# Side-chain changes in a minibinder against Immunity protein 7

A phenylalanine near the target's C-terminus sets an aromatic ring in a loop, beside a run of strands that mixes nonpolar and charged side chains. The target is Immunity protein 7 of a polymorphic toxin system from Oryzihumus leptocrescens, and the binder is an 86-residue minibinder. All structures and binding outcomes here are computed, not measured.

Target sequence: MPAGGHPDPTAYRAVEGRLRAATDRGAVLDDPSDTELLGLLEDIDAGEGSCLIVERLDDRSGQTYVQVLRTEADPGWEVEHRAGSPERHFHTVVGDIESAHHLVAGWALDRPDWLGSVPWTRVEFNP

Starting binder: MDIEEIKEFLRNQLGGPGKPGPGVIMVYLYQAIKDVELSDEEIEELKNVVLKDSDKYFERRGIEDEKKKKRIIDKLFKIIEERRKQ

This is the structural model for those sequences.
Amino acid sequence: MPAGGHPDPTAYRAVEGRLRAATDRGAVLDDPSDTELLGLLEDIDAGEGSCLIVERLDDRSGQTYVQVLRTEADPGWEVEHRAGSPERHFHTVVGDIESAHHLVAGWALDRPDWLGSVPWTRVEFNP
Amino acid sequence: MDIEEIKEFLRNQLGGPGKPGPGVIMVYLYQAIKDVELSDEEIEELKNVVLKDSDKYFERRGIEDEKKKKRIIDKLFKIIEERRKQ
Repeated sequence: MPAGGHPDPTAYRAVEGRLRAATDRGAVLDDPSDTELLGLLEDIDAGEGSCLIVERLDDRSGQTYVQVLRTEADPGWEVEHRAGSPERHFHTVVGDIESAHHLVAGWALDRPDWLGSVPWTRVEFNP
Repeated sequence: MDIEEIKEFLRNQLGGPGKPGPGVIMVYLYQAIKDVELSDEEIEELKNVVLKDSDKYFERRGIEDEKKKKRIIDKLFKIIEERRKQ
């Protein structure tokens, strides 16, 4: 039905929550797959950049996104997500690429188990 | 985009009301300057904006680990340095 590409007008619609993944080395992917998200994280793990963001483009304010930042320190991956405003900004750390991928792909593809799989700390910004 | 516009962009990212995470700043900085060539003087000007505004940014974010601060600054510097005229 919604087979790949754009040729089927009835299957192709602007989908609420369209995504853009981008890295600090110039990669940009629209509506990335689970596998493409892993590939970007693997590039970062191999030293090609240090961060990935994935944004929901239907939020034109830019306030709905996930960020993954590779650190050289233990644990090696910081993951943050923002749910519509700076007041809903959450942070965690994970120790391996598989855990970082689980969070990013779960968030991006709206899976049921990513949010509860790790302890999130809400980030409070000073006024 | 000229040097003054790039400085304003950095100030807005580091001090503005959006309060972005450090990775967002890195990605957006890269995108903003990927097609710009910077003189040695302009490189220094942008690094100075990063240094000046980063202390407040870290305070607002509650980032206290000096190694983490250094990593973030170094990554921003690298993005800027890659635009140096050849």

In the starting model, the binder's helix 2 lies across the target's strands, and the loop before it reaches target Arg82 and Phe125. Helix 3 meets the target's C-terminal tail, while helix 4 supplies several charged side chains. Each candidate is built on the best design so far, called the parent.

## 1. Y28K

Introduce Y28K and the prediction is no real shift in binding. In helix 2, binder Tyr28 rests against target Ile53 and hydrogen-bonds to target Glu55. Lysine gives up the nonpolar contact and makes a salt bridge with the same glutamate, apparently an even trade. The parent stays.

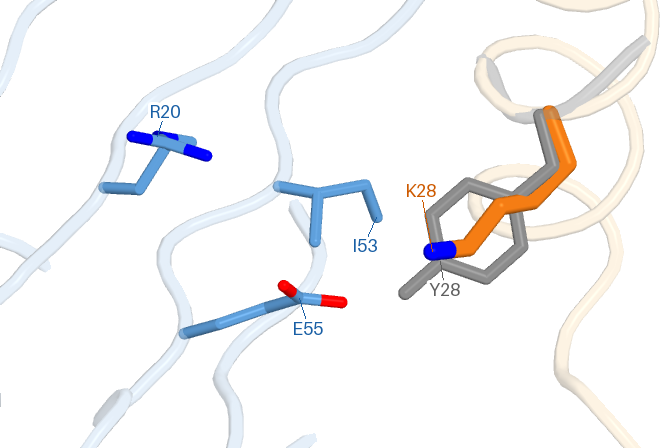
Y28K, with the old side chain in gray, the new one in orange, and target Arg20, Ile53 and Glu55 in blue. These views use one predicted model apiece and draw its polar contacts as dashes; the text counts only contacts that most of the models share.

## 2. Q31N

Against the parent, Q31N is predicted to leave binding about the same. Binder Gln31, in helix 2, only grazes target Gly26 and Val28. The shorter asparagine hydrogen-bonds to the backbone of target Thr23, which may do little more than replace a bond to water. The change is not kept.

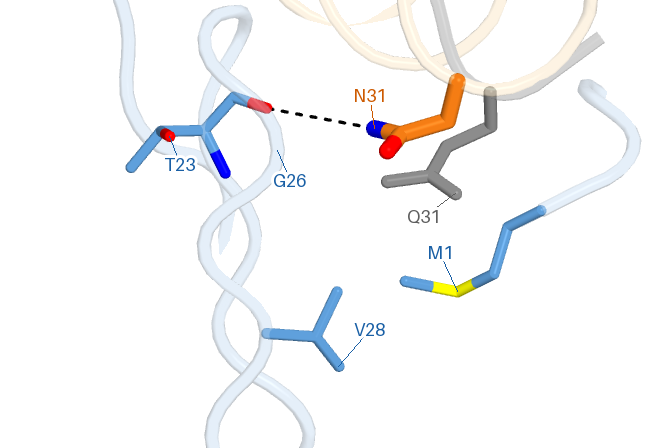
Q31N beside target Thr23, Gly26 and Val28.

## 3. R71K

R71K, applied to this binder, yields looser predicted binding. Binder Arg71 in helix 4 leans on target Thr71, whereas lysine lies against target Glu72. Both side chains are positive, so the loss may reflect arginine's longer reach or its broad, flat tip. The parent keeps its arginine.

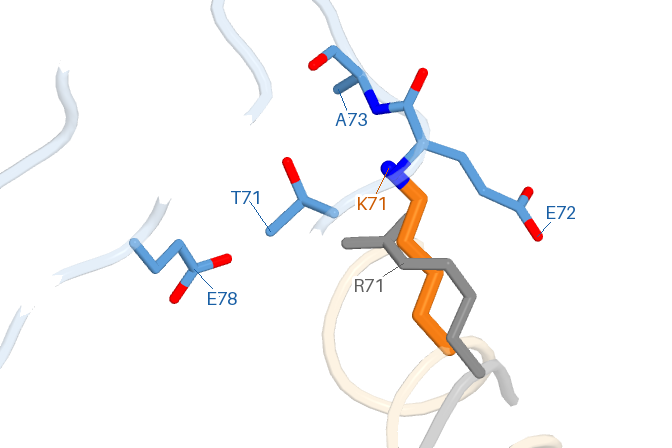
R71K with target Thr71, Glu72, Ala73 and Glu78.

## 4. M26V and V27T

As far as predicted binding goes, M26V with V27T is severely detrimental. In the parent's helix 2, Met26 covers target Cys51 and Leu69, while binder Val27 nestles among target Ala22, Thr23, Asp24 and Ile53. The candidate cannot be placed reliably on the target. Shortening one nonpolar side chain and making its neighbor polar could each hurt, and this pair does not separate them. Both are dropped.

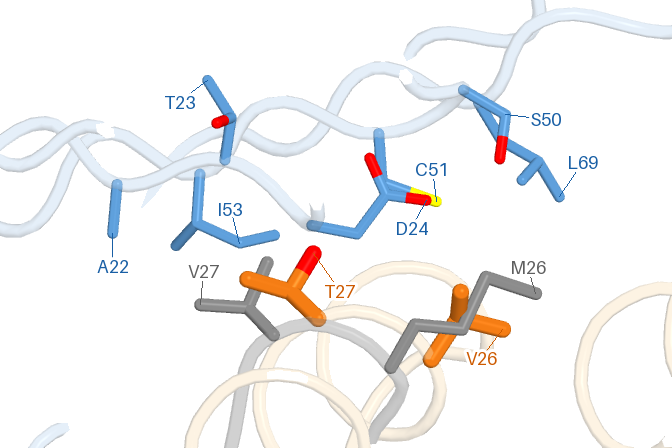
M26V and V27T among target Ala22, Thr23, Asp24, Cys51, Ile53 and Leu69.

## 5. G23L and V27Y

Introduce G23L with V27Y and what you get is a steep decline in predicted binding. Binder Gly23, in helix 2, comes close enough for its backbone to hydrogen-bond to target Gln67, and binder Val27 follows a turn later. With both enlarged, no dependable bound arrangement emerges. Bulk at either position may hold the helix off the strands. The parent stands.

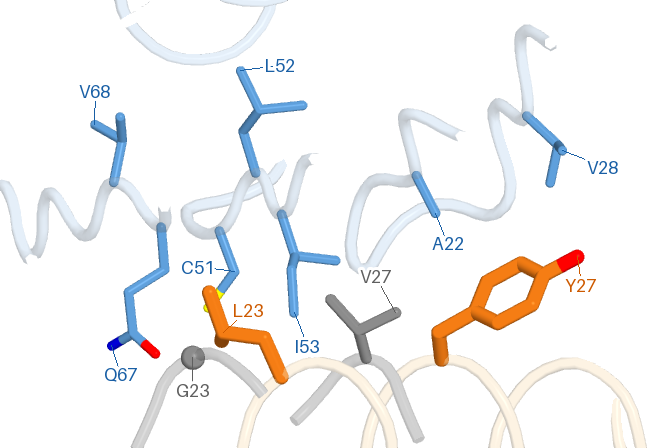
G23L and V27Y with target Ala22, Val28, Cys51, Ile53 and Gln67.

## 6. M26H

Against the parent, M26H is predicted to make a far poorer binder. This lone helix 2 change leaves the binding geometry uncertain. Methionine offers target Cys51 and Leu69 a flexible, nonpolar chain, and a rigid, polar ring probably suits that surface badly. Binder Met26 stays.

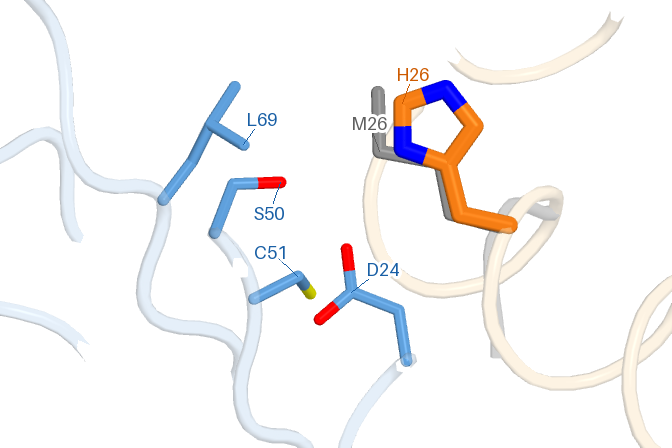
M26H near target Asp24, Ser50, Cys51 and Leu69.

## 7. K19Q and K78W

K19Q and K78W, applied together, yield a binder predicted to be roughly equivalent to the parent. In the binder's loop, Gln19 preserves lysine's backbone hydrogen bond to target Arg82 and its contact with target Phe125. In helix 4, binder Lys78 sits near the like-charged target Arg25, and tryptophan lies against that arginine instead. Removing the apparent repulsion brings no net gain in this pair, and neither change is kept.

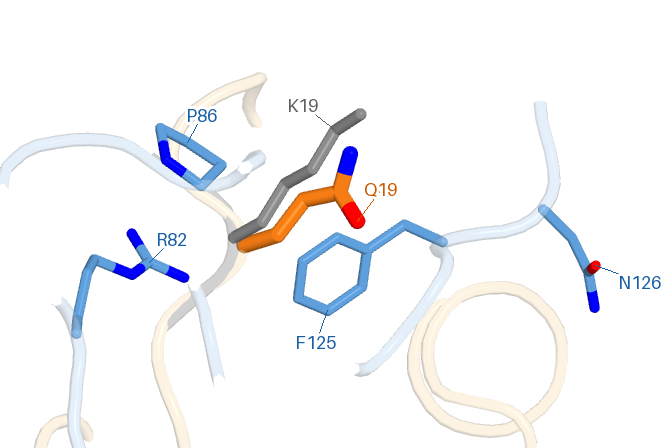
K19Q with target Arg82, Pro86, Phe125 and Asn126.

## 8. K19P

As far as binding the target goes, K19P is predicted to be beneficial. Like lysine, binder Pro19 touches target Phe125 and hydrogen-bonds through its backbone to target Arg82. Nearby, binder Val24 gains side-chain contact with target Gln67. Since glutamine also preserves the local contacts, the likelier explanation is that proline's ring steadies the loop in a suitable shape. This candidate becomes the parent.

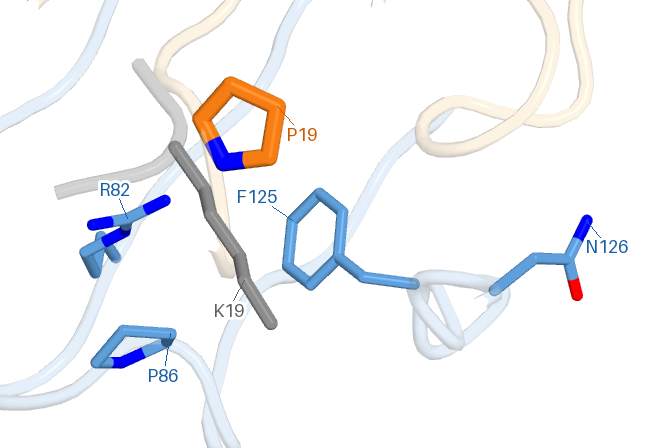
K19P with target Arg82, Pro86, Phe125 and Asn126.

## 9. K68E

Introduce K68E and modelled binding declines. Binder Lys68 in helix 4 forms a salt bridge with target Glu78, and glutamate turns that into a meeting of negative charges. Binder Met26 also loses target Leu69, and binder Lys75 loses its hydrogen bond and contact with target Ser50, suggesting that the repulsion shifts neighboring parts of the interface. The change is dropped.

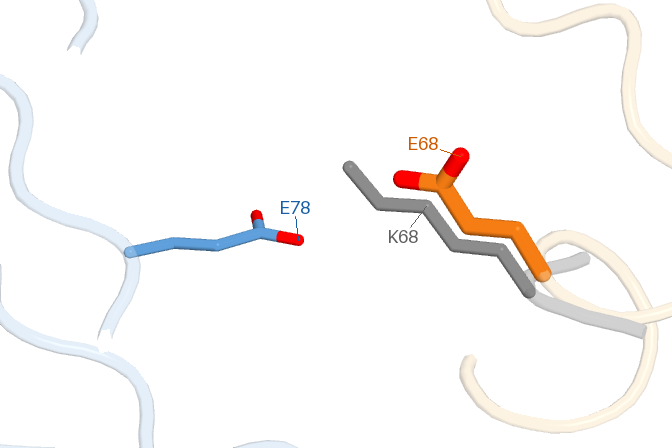
K68E opposite target Glu78.

## 10. R60K and R61E

Against the parent, R60K with R61E is predicted to leave a much weaker binder. In helix 3, binder Arg60 bonds backbone to backbone with target Asn126, while binder Arg61 forms a salt bridge with target Glu80 and lies against target Phe125. The candidate has no trustworthy placement. Charge reversal beside the target's glutamate is a plausible cause, but neither change is tested alone. Both arginines stay.

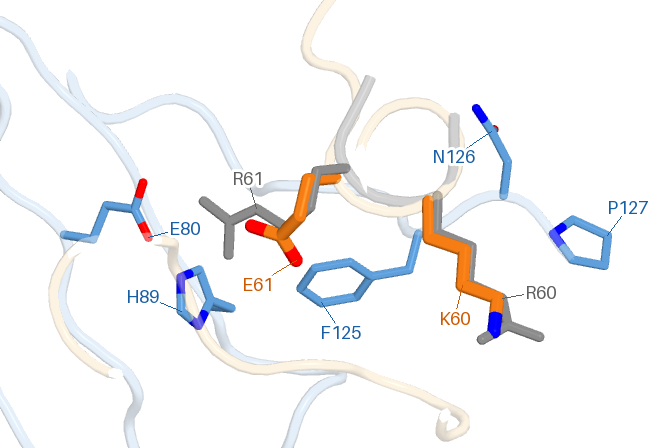
R60K and R61E, laid onto the parent's pose, with target Glu80, His89, Phe125 and Asn126.

## 11. V27I

V27I, applied to this binder, yields about the same expected affinity. In helix 2, isoleucine retains valine's contacts with target Ala22, Thr23, Asp24 and Ile53, and also reaches target Cys51 and Leu52. However, binder Tyr28 loses contact with target Ile53, and binder Lys75 loses its hydrogen bond to target Ser50. The gains and losses may cancel. The parent keeps valine.

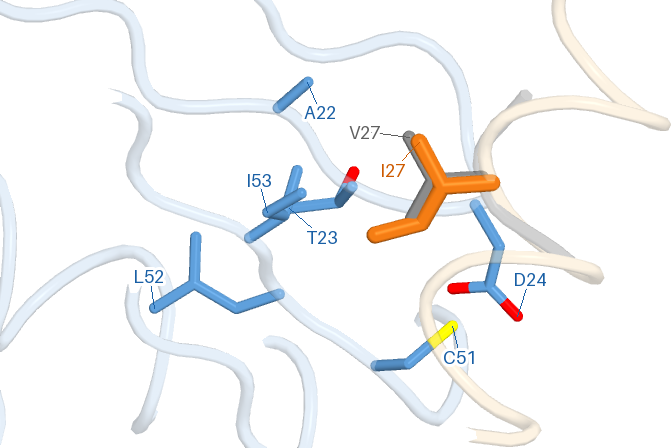
V27I among target Ala22, Thr23, Asp24, Cys51, Leu52 and Ile53.

## 12. G23N

For predicted binding, G23N is strongly detrimental. In this parent, Gly23 of helix 2 just skims target Cys51, Ile53 and Gln67. With asparagine there, the model settles on no convincing complex. Glycine's light contact may conceal a space too tight for this side chain. The change is discarded.

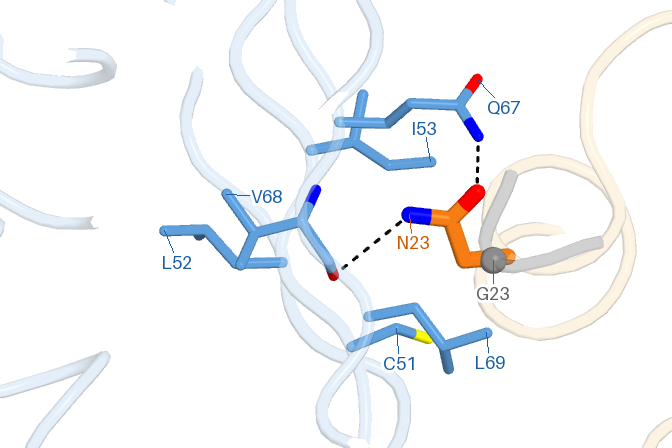
G23N facing target Cys51, Ile53, Gln67 and Leu69.

## 13. G21S and E45Q

Introduce G21S with E45Q and what you get is an improvement in predicted binding. In the binder's loop, Gly21 only brushes target Tyr65, Gln67 and Glu80. Serine hydrogen-bonds to target Tyr65, Glu80 and His89, adds a backbone bond to that tyrosine, and fits against it and target Gln67. Binder Val24 loses its own contact with that glutamine.

Binder position 45, in helix 3, makes no lasting target contact before or after. A small hydroxyl filling a polar niche is therefore the likely source of the gain, though it is not isolated. Both changes enter the parent.

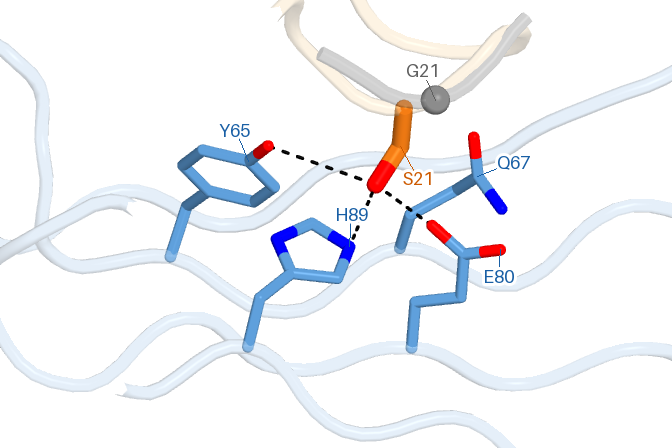
G21S with target Tyr65, Gln67, Glu80 and His89.

## 14. M26L

Against the parent, M26L is predicted to weaken binding greatly. Leucine in helix 2 gives up methionine's hold on target Cys51 and Leu69 and scarcely reaches target Asp24 and Ser50. Binder Ser21 loses its bonds to target Tyr65, and new contacts, including one from that serine to target Gln67, do not compensate. Nonpolar character alone seems insufficient without methionine's long, unbranched shape. The parent stays.

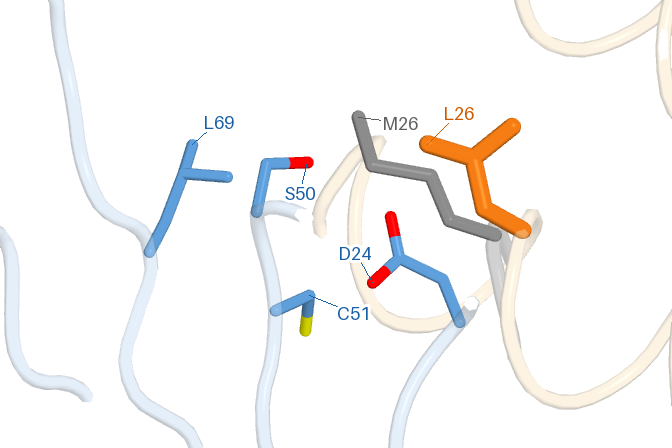
M26L near target Asp24, Ser50, Cys51 and Leu69.

## 15. G23E

G23E, applied to this binder, yields far looser computed binding. Glutamate in helix 2 presses on target Cys51 and Leu69, replacing glycine's backbone bond to target Gln67. Some contacts appear elsewhere, but binder Pro19 loses target Arg82 and Phe125, and binder Ser21 loses its backbone bond to target Tyr65. The added side chain seems to push the loop out of position. Glycine is retained.

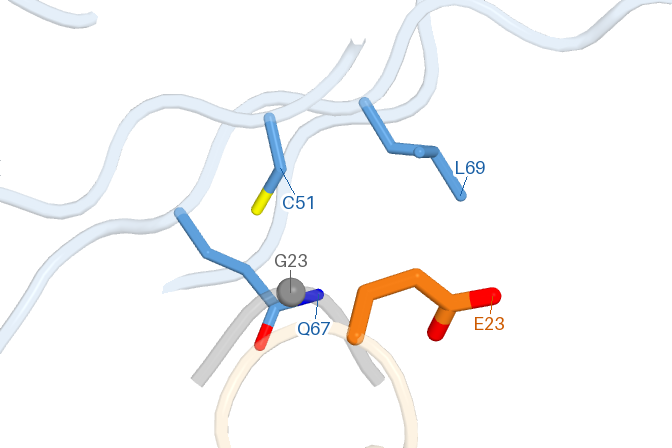
G23E with target Cys51, Gln67 and Leu69.

## 16. V27S and Y30N

As far as binding goes, V27S with Y30N is predicted to be highly detrimental. In helix 2, binder Val27 covers the patch around target Ala22 and Ile53, and binder Tyr30 lies along target Asp24, Arg25 and Gly26. The candidate has no well-defined binding mode. Smaller, polar side chains probably sacrifice too much packing, though each one's share is unknown. Neither is kept.

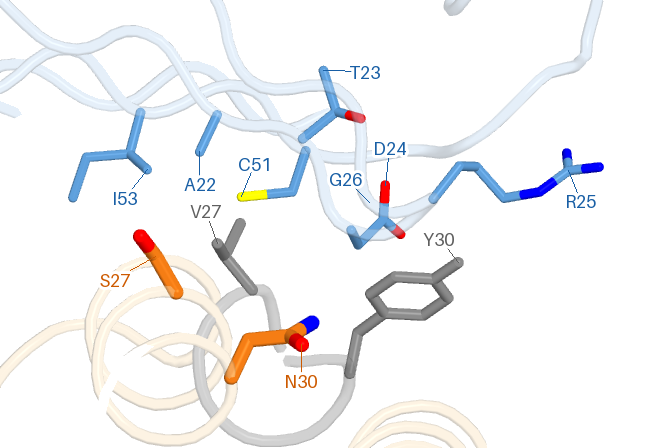
V27S and Y30N with target Ala22, Asp24, Arg25, Gly26 and Ile53.

## 17. G23R

Introduce G23R and expected affinity falls sharply. The parent's Gly23 bonds through its backbone to target Gln67, whereas the arginine candidate cannot be positioned with any certainty. Neutral, negative and positive replacements all fare badly at this point in helix 2, which suggests that size matters more than charge. The parent is unchanged.

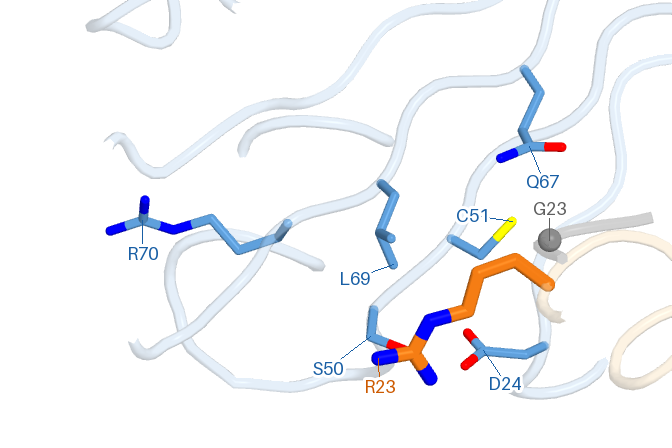
G23R among target Asp24, Ser50, Cys51, Gln67 and Leu69.

## 18. G18N

Against the parent, G18N is predicted to make a far better binder. In the loop, binder Gly18 offers only a backbone hydrogen bond to target Arg82. Asparagine keeps it and settles against target Pro86 and Phe125. Covering those rings, perhaps with some reduction in loop flexibility, plausibly explains the gain. The change is carried forward.

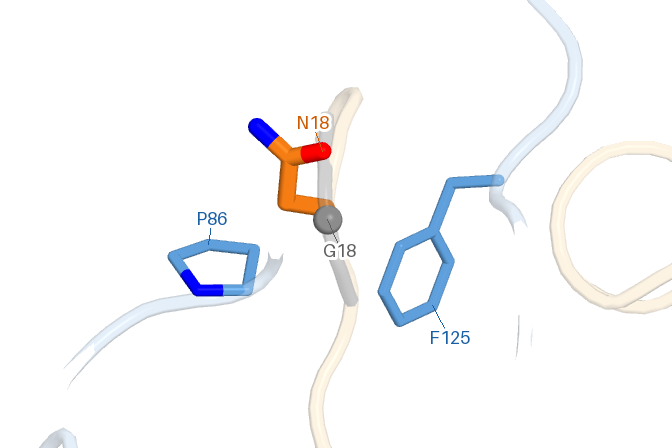
G18N beside target Pro86 and Phe125.

## 19. M26F and E59L

M26F and E59L, applied together, yield much weaker predicted binding. In the parent, Met26 of helix 2 contacts target Cys51 and Leu69, and Glu59 of helix 3 hydrogen-bonds through its backbone to target Asn126. No reliable complex emerges. Leucine could in principle keep a backbone bond, so the bulky phenylalanine is the stronger suspect, but the pair cannot establish that. Both are dropped.

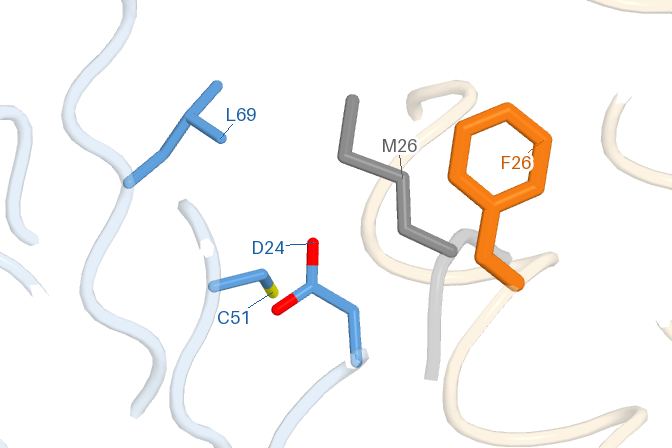
M26F near target Asp24, Cys51 and Leu69.

## The final design and what the target wants

The best design is candidate 18, which carries G18N, K19P, G21S and E45Q. It is predicted to bind far better than the starting binder, and its interface is modelled with confidence.

Final binder: MDIEEIKEFLRNQLGGPNPPSPGVIMVYLYQAIKDVELSDEEIEQLKNVVLKDSDKYFERRGIEDEKKKKRIIDKLFKIIEERRKQ

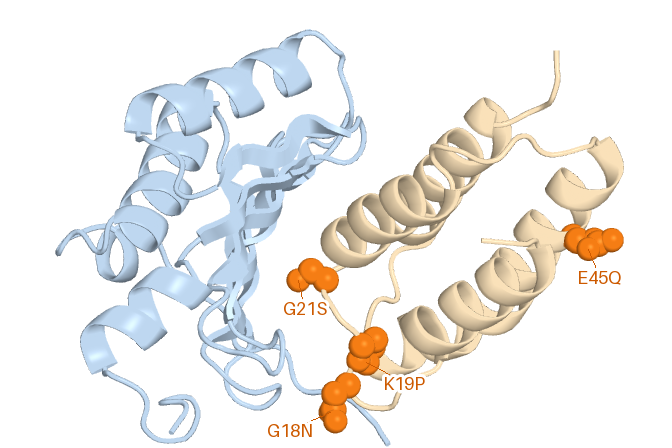
The whole final complex, with the target in pale blue, the binder in pale orange and side chains that differ from the start as orange spheres.

The predictions favor a close-fitting helix 2. Binder position 23 needs glycine, apparently for room against the target's strands, and position 26 needs methionine over target Cys51 and Leu69. Binder position 27 accepts valine or isoleucine beside target Ile53. Binder Tyr30 adds packing but is never tested alone, while binder positions 28 and 31 tolerate the polar alternatives tried.

In the preceding binder loop, the predictions favor Asn18 against target Pro86 and Phe125, a rigid Pro19, and probably Ser21 among target Tyr65, Glu80 and His89, with the backbone bonds to target Arg82 intact. They also favor positive side chains facing the target's acids: binder Arg61 at target Glu80, and binder Lys68 and Arg71 at target Glu78 in the final model.

They argue against added bulk at binder position 23, branched or ring-bearing replacements for binder Met26, and negative charge near target Glu78 or, less certainly, Glu80. Small polar replacements for the binder's Val27 and Tyr30 also look unfavorable, although that evidence comes only from paired changes.